# Mutating a nanobody against a STAS domain protein

The target is a STAS domain-containing protein from the Terrabacteria group.

Target sequence: MNTTVDLSTPGVPVVALDGELDASNYRALIALGQQLYADGARRLVLDMSALSYMASSGIVALHSLALVFGGHEPPDPEAGWQAIHEVSTDVAQGGPVDHLRLVSPGPAVARTLERTGLTGMLPVFESREAALAG

Starting nanobody, numbered sequentially along the chain: QVQLQESGGGLVQAGGSLRLSCAASGSSFIILEMGWYRQAPGKLRELVAAITLFMTTKYADSVKGRFTISRDNAKNTVYLQMNSLKAEDTAVYYCNADAMREYYEYEYWGQGTQVTVSS

Co-folded model of the target and the binder:
């Protein structure tokens, strides 16, 4: 998976995902989000328009990024299955969040977002322009 | 692989309550959605209620306001609280789970538990 970072909008990086989000790369995506937050960003836009698939480890990455940009410590990404369970236990406190915004997931990714209930937690936009307008 | 174990079925009078439980056991997967289907004699299996990993719920119209689904993610267990039971709720209730292990999606079914509502 290739990632590109657009810093044109101050304080709101746009990270474009190209390829598949899976166990080989999800930790790197979390680390990128942690670095962006440490650099002062308080809202993240993920452009998923070129993301062809999201494996189960991608669910962990999205939830961890939501925690990071909410000012919380994410689960240990090295924990594997245990990290997934810890993400699951924290969900009952969730309402909609606005500091992680998703753009243009394709049909397969959108289905995974719906089946997990992430669409009830993370806002999805049709374009980067819409995601940045608020 | 995942195994589903239902419990809590039985005989109850109309207007009564039951609570069904379904525990998922197994390793190396995330359960995206769990829920309950039911099948009465001579009828097709129908969705009753489902709950996602991040707690979005859905219900059949016939049970809204009477049944409540909940989920304990730490235990991989789903619960169905059934209140104000009616004779038409009599059926075998099946637990269902959609699981994902990296790129692969799997669907699992329980063996079913009988719910009988008498007048």
């Amino acid at each position: 998976m290739n990632t590109t970072v657009d810093l044109s909008t101050p304080g709101v990086p746009v990270v474009a995902l190209d390829g598949e989000l899976d166990a080989s790369n999800y930790r790197a995506l979390i680390a990128l989000g942690q670095q962006l937050y440490a650099d002062g960003a308080r809202r993240l836009v993920l452009d998923m328009s070129a993301l062809s698939y999201m494996a189960s480890s991608g669910i962990v990455a999205l939830h961890s990024l939501a925690l990071v940009f909410g000012g919380h410590e994410p689960p240990d990404p090295e924990a594997g299955w245990q990290a997934i369970h810890e993400v699951s236990t924290d969900v009952a406190q969730g309402g909609p969040v606005d500091h992680l915004r998703l753009v243009s997931p394709g049909p397969a990714v959108a289905r995974t977002l719906e089946r997990t209930g992430l669409t009830g937690m993370l806002p999805v936009f049709e374009s980067r322009e819409a995601a940045l307008a608020g | 692989q995942v195994q589903l174990q239902e419990s809590g079925g039985g005989l109850v009078q109309a207007g009564g309550s039951l609570r069904l439980s379904c525990a998922a056991s197994g390793s190396s997967f995330i359960i995206l959605e769990m829920g309950w289907y039911r099948q009465a004699p001579g009828k097709l299996r129908e969705l009753v209620a489902a709950i996602t990993l991040f707690m979005t719920t859905k219900y059949a119209d016939s049970v809204k306001g009477r049944f409540t689904i909940s989920r304990d993610n730490a235990k991989n267990t789903v619960y169905l609280q059934m209140n104000s039971l009616k004779a038409e709720d009599t059926a075998v209730y099946y637990c269902n789970a959609d699981a994902m292990r990296e790129y692969y999606e799997y669907e699992y079914w329980g063996q079913g538990t009988q719910v009988t509502v008498s007048s």

All structures and outcomes here are computed predictions, not measurements of binding.

## 1. S28K and T52H

In the binder's CDR1, S28 grazes target W81. In CDR2, T52 rests against target R115, T116 and G117 and hydrogen-bonds to the T116 backbone.

The mutant is predicted to be harmful, and the starting design remains the current lead. No reliable pose emerges. A histidine ring may be too bulky for threonine's place, though the lysine could also contribute.

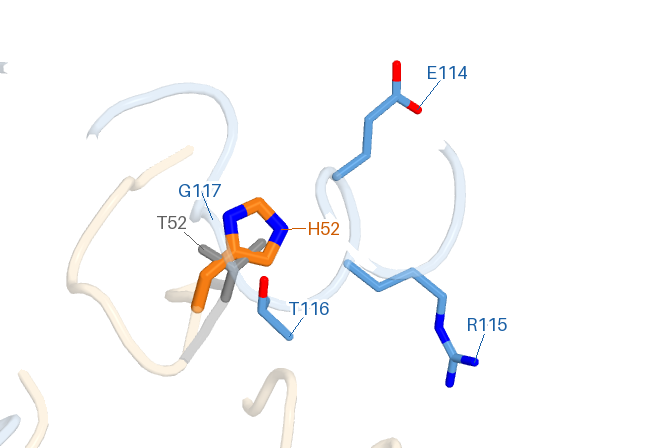
T52H near target E114, R115, T116 and G117, with the old side chain gray, the new one orange and target residues blue. Here and below, any dashes link polar atoms that lie close in one sampled model; the text goes by what most predictions agree on, which may be fewer bonds.

## 2. F29Y, Y103S and E105R

Binder F29 brushes target W81. In CDR3, Y103 hydrogen-bonds to target E20 and D22 and lies against Y53, while E105 forms salt bridges with target R111 and R115.

By the score, this mutant is far inferior. Its placement is uncertain, but serine probably cannot match tyrosine's reach, and an arginine at 105 would face like charges.

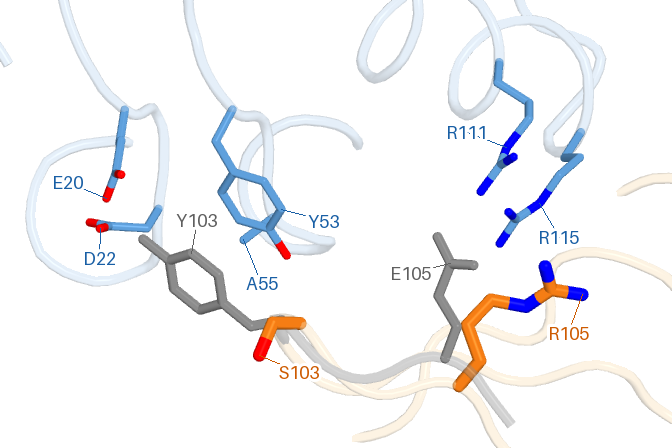
Y103S and E105R with target E20, D22, Y53, R111 and R115.

## 3. I30V, L32Y and Y103I

Binder I30 contacts target W81 and I84, L32 leans on target R115 and T116, and Y103 bonds to the target's acidic pair, E20 and D22.

The modelled interaction gets weaker. V30 now meets target S56 and W81, and Y32 adds a hydrogen bond to target R115, but I103 reaches only target A55. Losing the tyrosine's polar contacts plausibly outweighs the new bond.

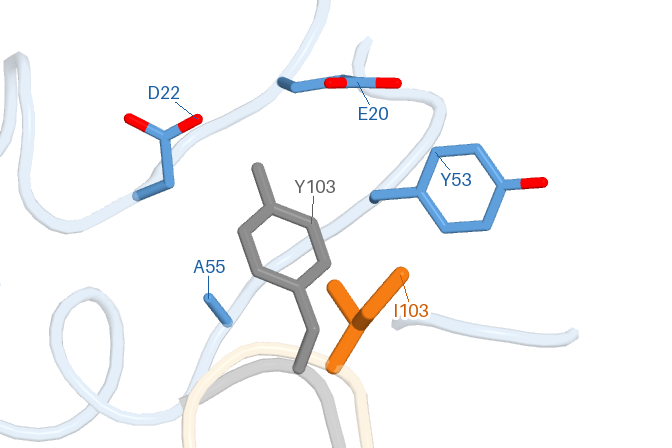
Y103I beside target E20, D22, Y53 and A55.

## 4. L32Q, M55W and E102Q

Binder L32 sits against target R115 and T116, and M55 in CDR2 skims target V91. E102 in CDR3 hydrogen-bonds to target A23, S56 and S57.

These mutations are predicted to be harmless, but with no gain they are not kept. Q32 retains leucine's contacts, W55 grazes target A92, and Q102 keeps only its backbone bonds to target S56. The glutamate's side-chain bonds may be dispensable here, unless the other mutations compensate.

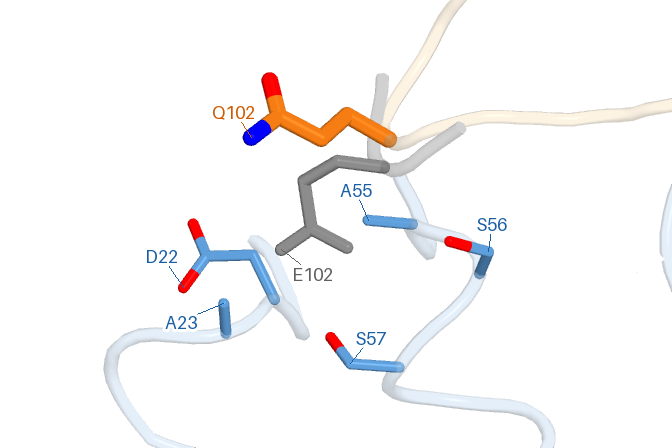
E102Q among target A23, A55, S56 and S57.

## 5. Y103L and E105Q

Binder Y103 hydrogen-bonds to target E20 and D22, and E105 pairs with target R111 and R115.

The modelled interaction becomes much weaker, and no trustworthy pose is found. Leucine has no polar group and glutamine no charge, so CDR3 probably loses two attachments at once.

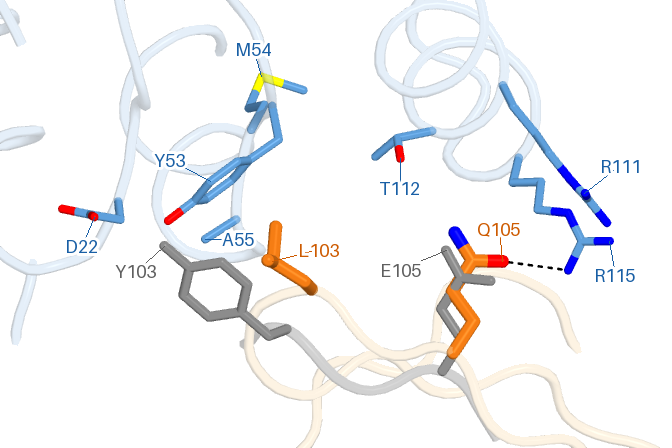
Y103L and E105Q near target D22, Y53, R111 and R115.

## 6. F54Y and T56G

In CDR2, binder F54 nestles among target I59, H63, V91, T116, G117, L118 and M121. Its neighbour T56 just reaches target G117.

The pair is predicted to be helpful, and this mutant becomes the current lead. Y54 keeps most of the ring's packing and adds a hydrogen bond to target H63, while G56 makes no lasting contact. Binder M55 settles against target T89 and A92, and the I31 backbone bonds to target H85. Tyrosine seems suited to a greasy pocket with a polar edge, although glycine may also help the loop adjust.

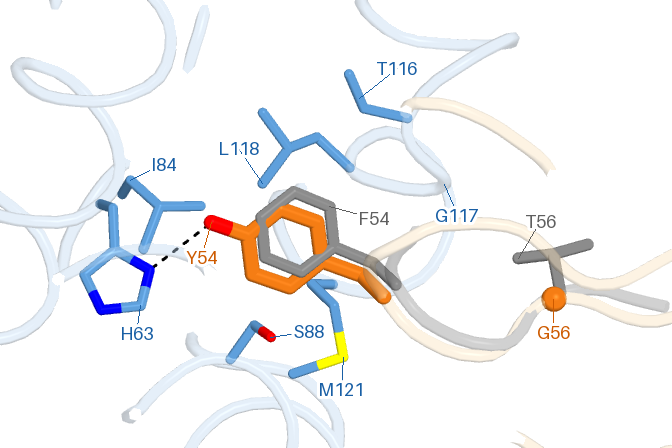
F54Y and T56G with target H63, S88, T116, G117, L118 and M121.

## 7. F29Y, L32M and M100K

Binder F29 lightly touches target W81 and H85, and L32 rests on target R115 and T116. M100 in CDR3 lies across target Y53, A55 and S56.

The mutant is superior by the score, so all three mutations are carried forward. Y29 and M32 keep their predecessors' partners. K100 still covers target A55 and S56 and now hydrogen-bonds to target Y53. Lysine can pack with its carbon chain and bond with its tip, which may explain the gain despite a few contacts lost elsewhere.

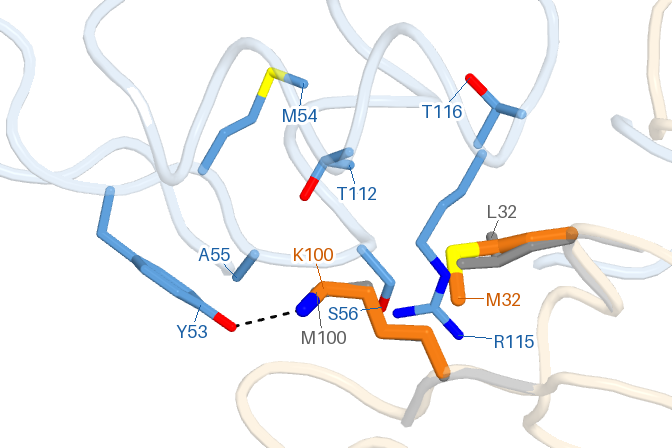
M100K and L32M near target Y53, A55, S56, R115 and T116.

## 8. I31V, L53P and E102D

The backbones of binder I31 and L53 hydrogen-bond to target H85 and T116, respectively. Binder E102 contacts target A23 and A55 and bonds to S56 and S57.

This combination is predicted to be very harmful. V31 leaves the target, P53 loses the backbone bond, and D102 keeps only its bonds to target S56. Binder E105 also releases target R115, although E33 picks it up. Proline, which is rigid and lacks a backbone NH, may distort CDR2.

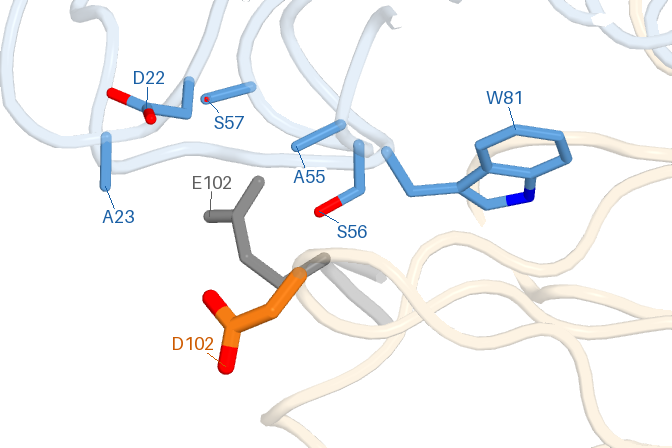
E102D beside target A23, A55, S56 and S57.

## 9. I31N, L53S and E102T

Binder I31 bonds through its backbone to target H85, L53 lies against target S88, and E102 bonds to target S56 and S57.

The result is far inferior by the score, with no dependable pose. Two hydrophobic side chains become polar and the glutamate is shortened, so all three loops may lose support together.

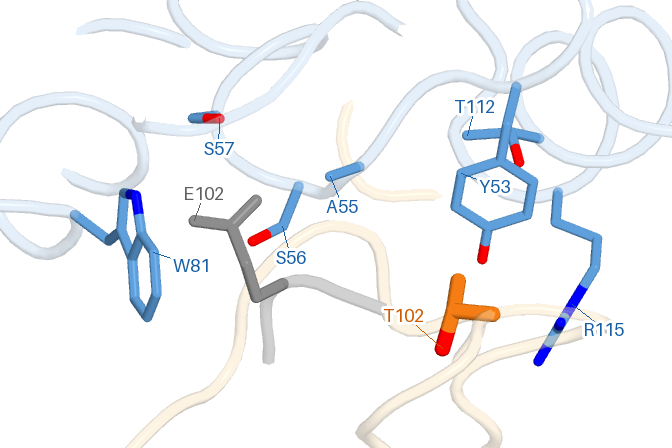
E102T laid onto the earlier design's pose, near target A55, S56 and S57.

## 10. D98G, Y106D and E107D

All three positions are in CDR3. Binder D98 forms a salt bridge with target R115, whereas Y106 and E107 have no consistent target contact.

The modelled interaction gets stronger, making this mutant the current lead. G98 only brushes target R115, but binder D107 and E33 now form salt bridges with it, joining E105. D106 stays clear of the target. Removing the side chain at 98 may let the arginine settle among better-placed acids, though no mutation is tested alone.

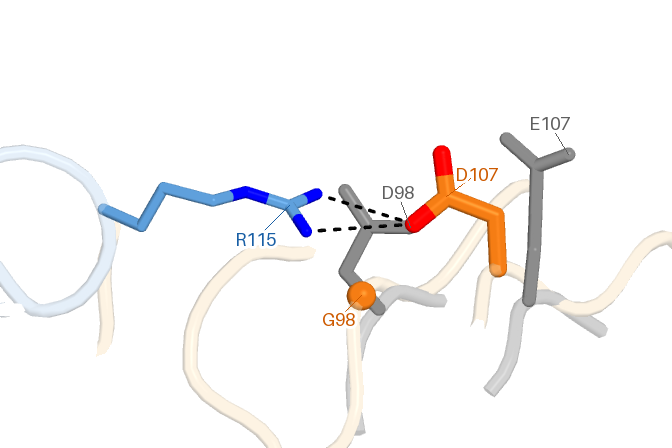
D98G and E107D around target R115.

## 11. Y29M, I31V and T52V

Binder Y29 grazes target H85, to which the I31 backbone bonds. T52 fits against target R115, T116 and G117 and hydrogen-bonds to the T116 backbone.

A much weaker interaction is modelled. M29 and V31 shift toward target W81, V52 barely reaches its old partners, and binder L53 loses its backbone bond to target T116. Valine has threonine's shape without its hydroxyl, suggesting that this group helps seat CDR2, though I31V also appears in the unfavorable mutant 8.

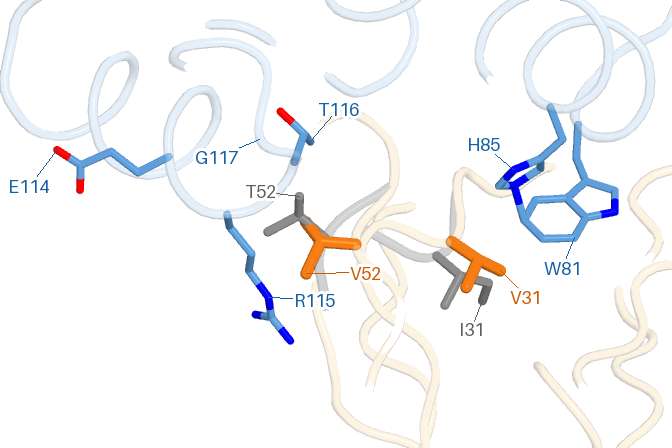
T52V and I31V with target W81, H85, R115, T116 and G117.

## 12. Y29F, Y54F and Y103R

Binder Y29 skims target H85, and Y54 hydrogen-bonds to target H63. Y103 bonds to target E20 and D22 while packing against them, Y53 and A55.

This mutant is inferior to the current lead by the score. F29 grazes target W81, and F54 stays in the pocket without the H63 bond. R103 forms salt bridges with the acidic pair but loses the ring's packing. Charge pairing apparently cannot make up for these combined losses.

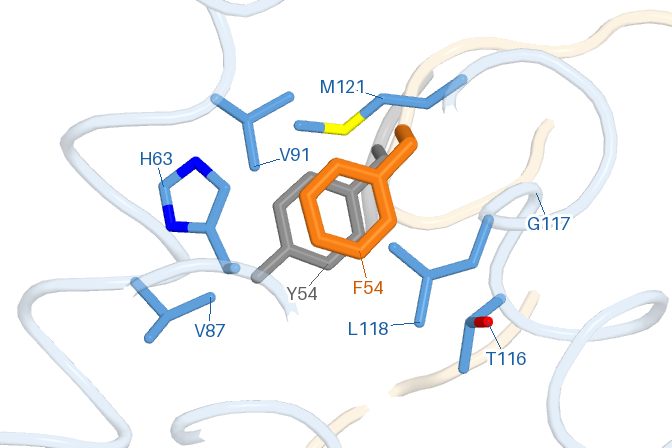
Y54F among target H63, V91, T116, L118 and M121.

## 13. S27N, Y29R and Y103F

In CDR1, binder S27 has no stable target contact and Y29 brushes target H85. The Y103 hydroxyl is within bonding reach of target E20 and D22.

The mutations are predicted to be strongly harmful. N27 remains unengaged, R29 packs against target W81, and F103 merely grazes target Y53. Binder E102 also loses its backbone bonds to target S56. The missing hydroxyl may loosen CDR3, but the CDR1 mutations could share responsibility.

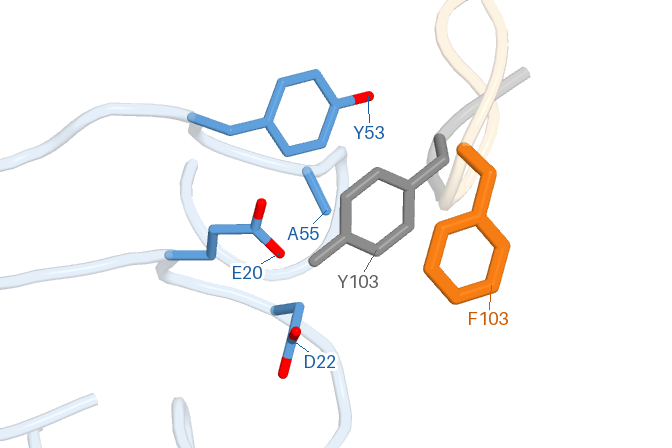
Y103F near target E20, D22, Y53 and A55.

## 14. S27T, I31T and L53E

Binder S27 is off the interface, I31 bonds through its backbone to target H85, and L53 tucks against target H85, S88 and T116.

By the score the mutant is far inferior, and it cannot be placed reliably. Glutamate would put a charge where leucine packs, a likely cost, and threonine may support CDR1 less well than isoleucine.

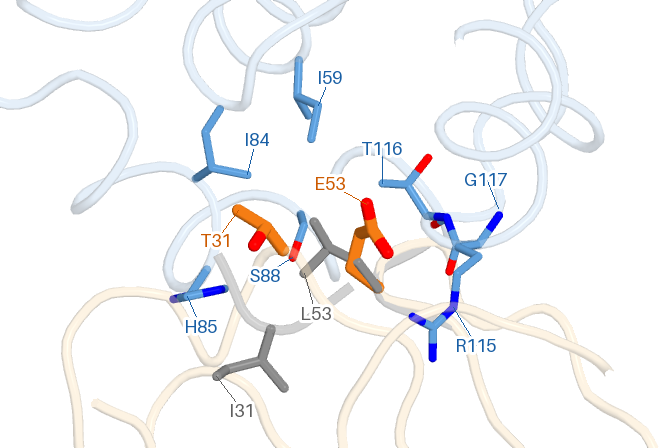
L53E and I31T laid onto the earlier design's pose, near target H85, S88 and T116.

## 15. S27I, S28I and R101P

Binder S27 makes no regular contact, S28 skims target W81, and R101 in CDR3 skims target S56.

The modelled interaction weakens sharply. I27 grazes target H85, the I28 backbone bonds to target W81, and P101 stays near target S56. Next door, binder E102 loses its backbone bonds to that serine, although K100 gains one. Proline may reshape the loop, showing how a residue with little contact could still matter.

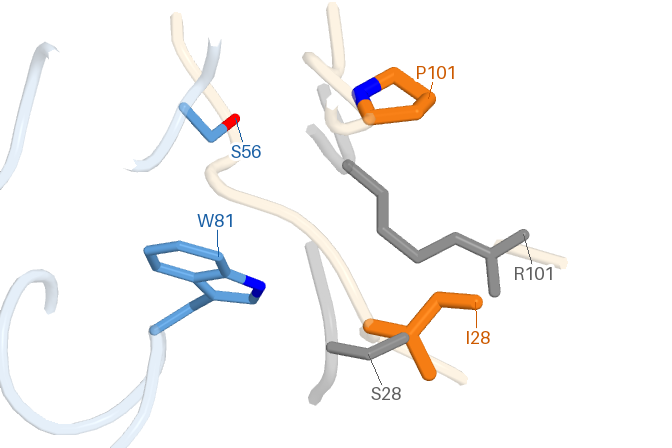
S28I and R101P beside target S56 and W81.

## 16. M32N, K100I and E102Q

Binder M32 rests on target R115 and T116, K100 hydrogen-bonds to target Y53, and E102 bonds to target S56 and S57.

The set is predicted to be very harmful, and yields no convincing pose. Since E102Q is tolerated in mutant 4, suspicion falls more on the others: asparagine is short for packing at 32, and branched isoleucine cannot supply lysine's hydrogen bond.

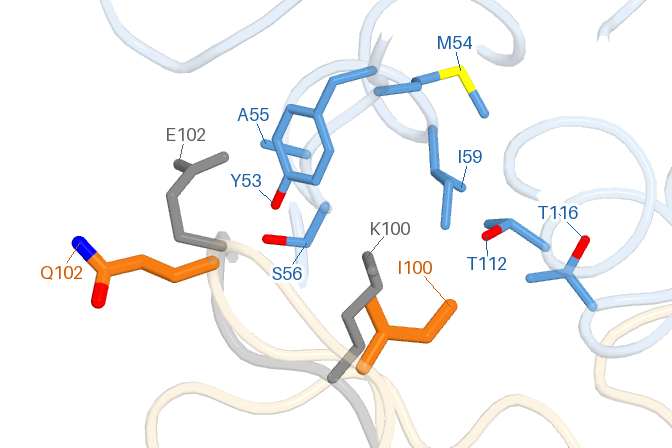
K100I and E102Q near target Y53, A55 and S56.

## 17. Y29L, R101Y and Y103R

Binder Y29 and R101 lightly touch target H85 and S56, respectively. Y103 both packs against and bonds to the target patch of E20, D22 and Y53.

The modelled interaction is weaker. L29 and Y101 make only glancing contacts, while R103 forms salt bridges with target E20 and D22 and lies against Y53. As in mutant 12, arginine seems an incomplete substitute for tyrosine, though again it is not isolated.

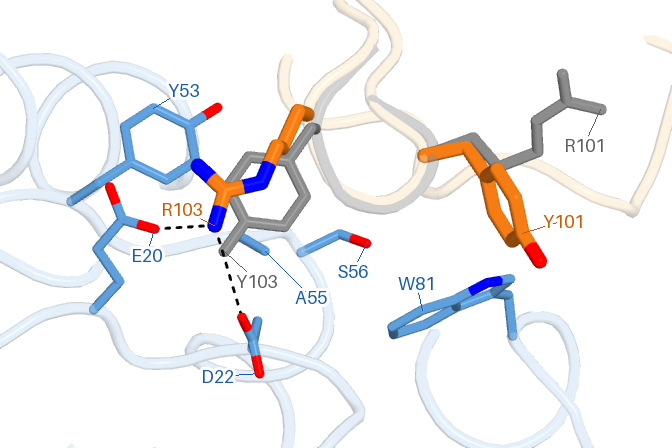
Y103R and R101Y with target E20, D22, Y53, S56 and W81.

## 18. Y54L, M55D and G98Q

Binder Y54 fills the pocket by target H63, L118 and M121, M55 contacts target T89 and A92, and G98 grazes target R115.

The mutant proves far inferior by the score and has no credible pose. Leucine gives up the ring and hydroxyl, aspartate replaces nonpolar packing with charge, and glutamine may crowd the target arginine. Any of these could contribute.

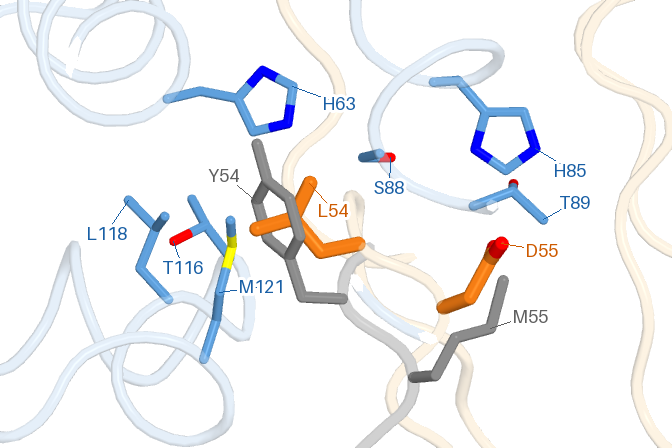
Y54L and M55D near target H63, T89, L118 and M121.

## What the predictions favor

The overall best is mutant 10, which carries F29Y, L32M, F54Y, T56G, D98G, M100K, Y106D and E107D. It is far superior to the starting design by the score, and its interface is predicted with confidence.

Final sequence: QVQLQESGGGLVQAGGSLRLSCAASGSSYIIMEMGWYRQAPGKLRELVAAITLYMGTKYADSVKGRFTISRDNAKNTVYLQMNSLKAEDTAVYYCNAGAKREYYEDDYWGQGTQVTVSS

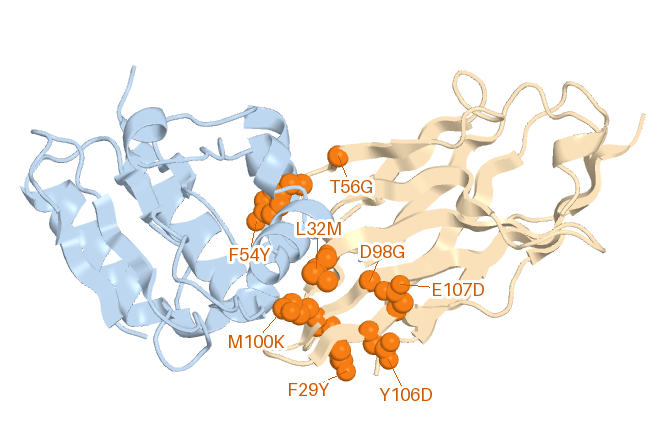
The final complex, with the target pale blue, the binder pale orange and side chains that differ from the start as orange spheres.

Because the mutations come in groups, preferences at single positions are inferences. In CDR2, the predictions favor threonine at binder 52 to bond with the target T116 backbone, and hydrophobic residues at 53 and 55 against the helix bearing target S88 and A92. Tyrosine at binder 54 fills the neighbouring pocket and reaches target H63.

In CDR3, they favor tyrosine at binder 103 for target E20, D22 and Y53, lysine at 100 beside that same Y53, and a loop shape that keeps the backbone of 102 bonded to target S56. Acids at binder 33, 105 and 107 surround target R115, with glycine at 98 nearby. In CDR1, isoleucines at 30 and 31 suit the region around target W81 and H85, and a long, uncharged side chain at 32 covers target R115 and T116.

The predictions argue against replacing binder T52, Y103 or E105, putting proline at 53 or 101, and placing short polar or acidic side chains where hydrophobic ones pack. Above all, they favor residues that pack and hydrogen-bond together while leaving the backbone contacts intact.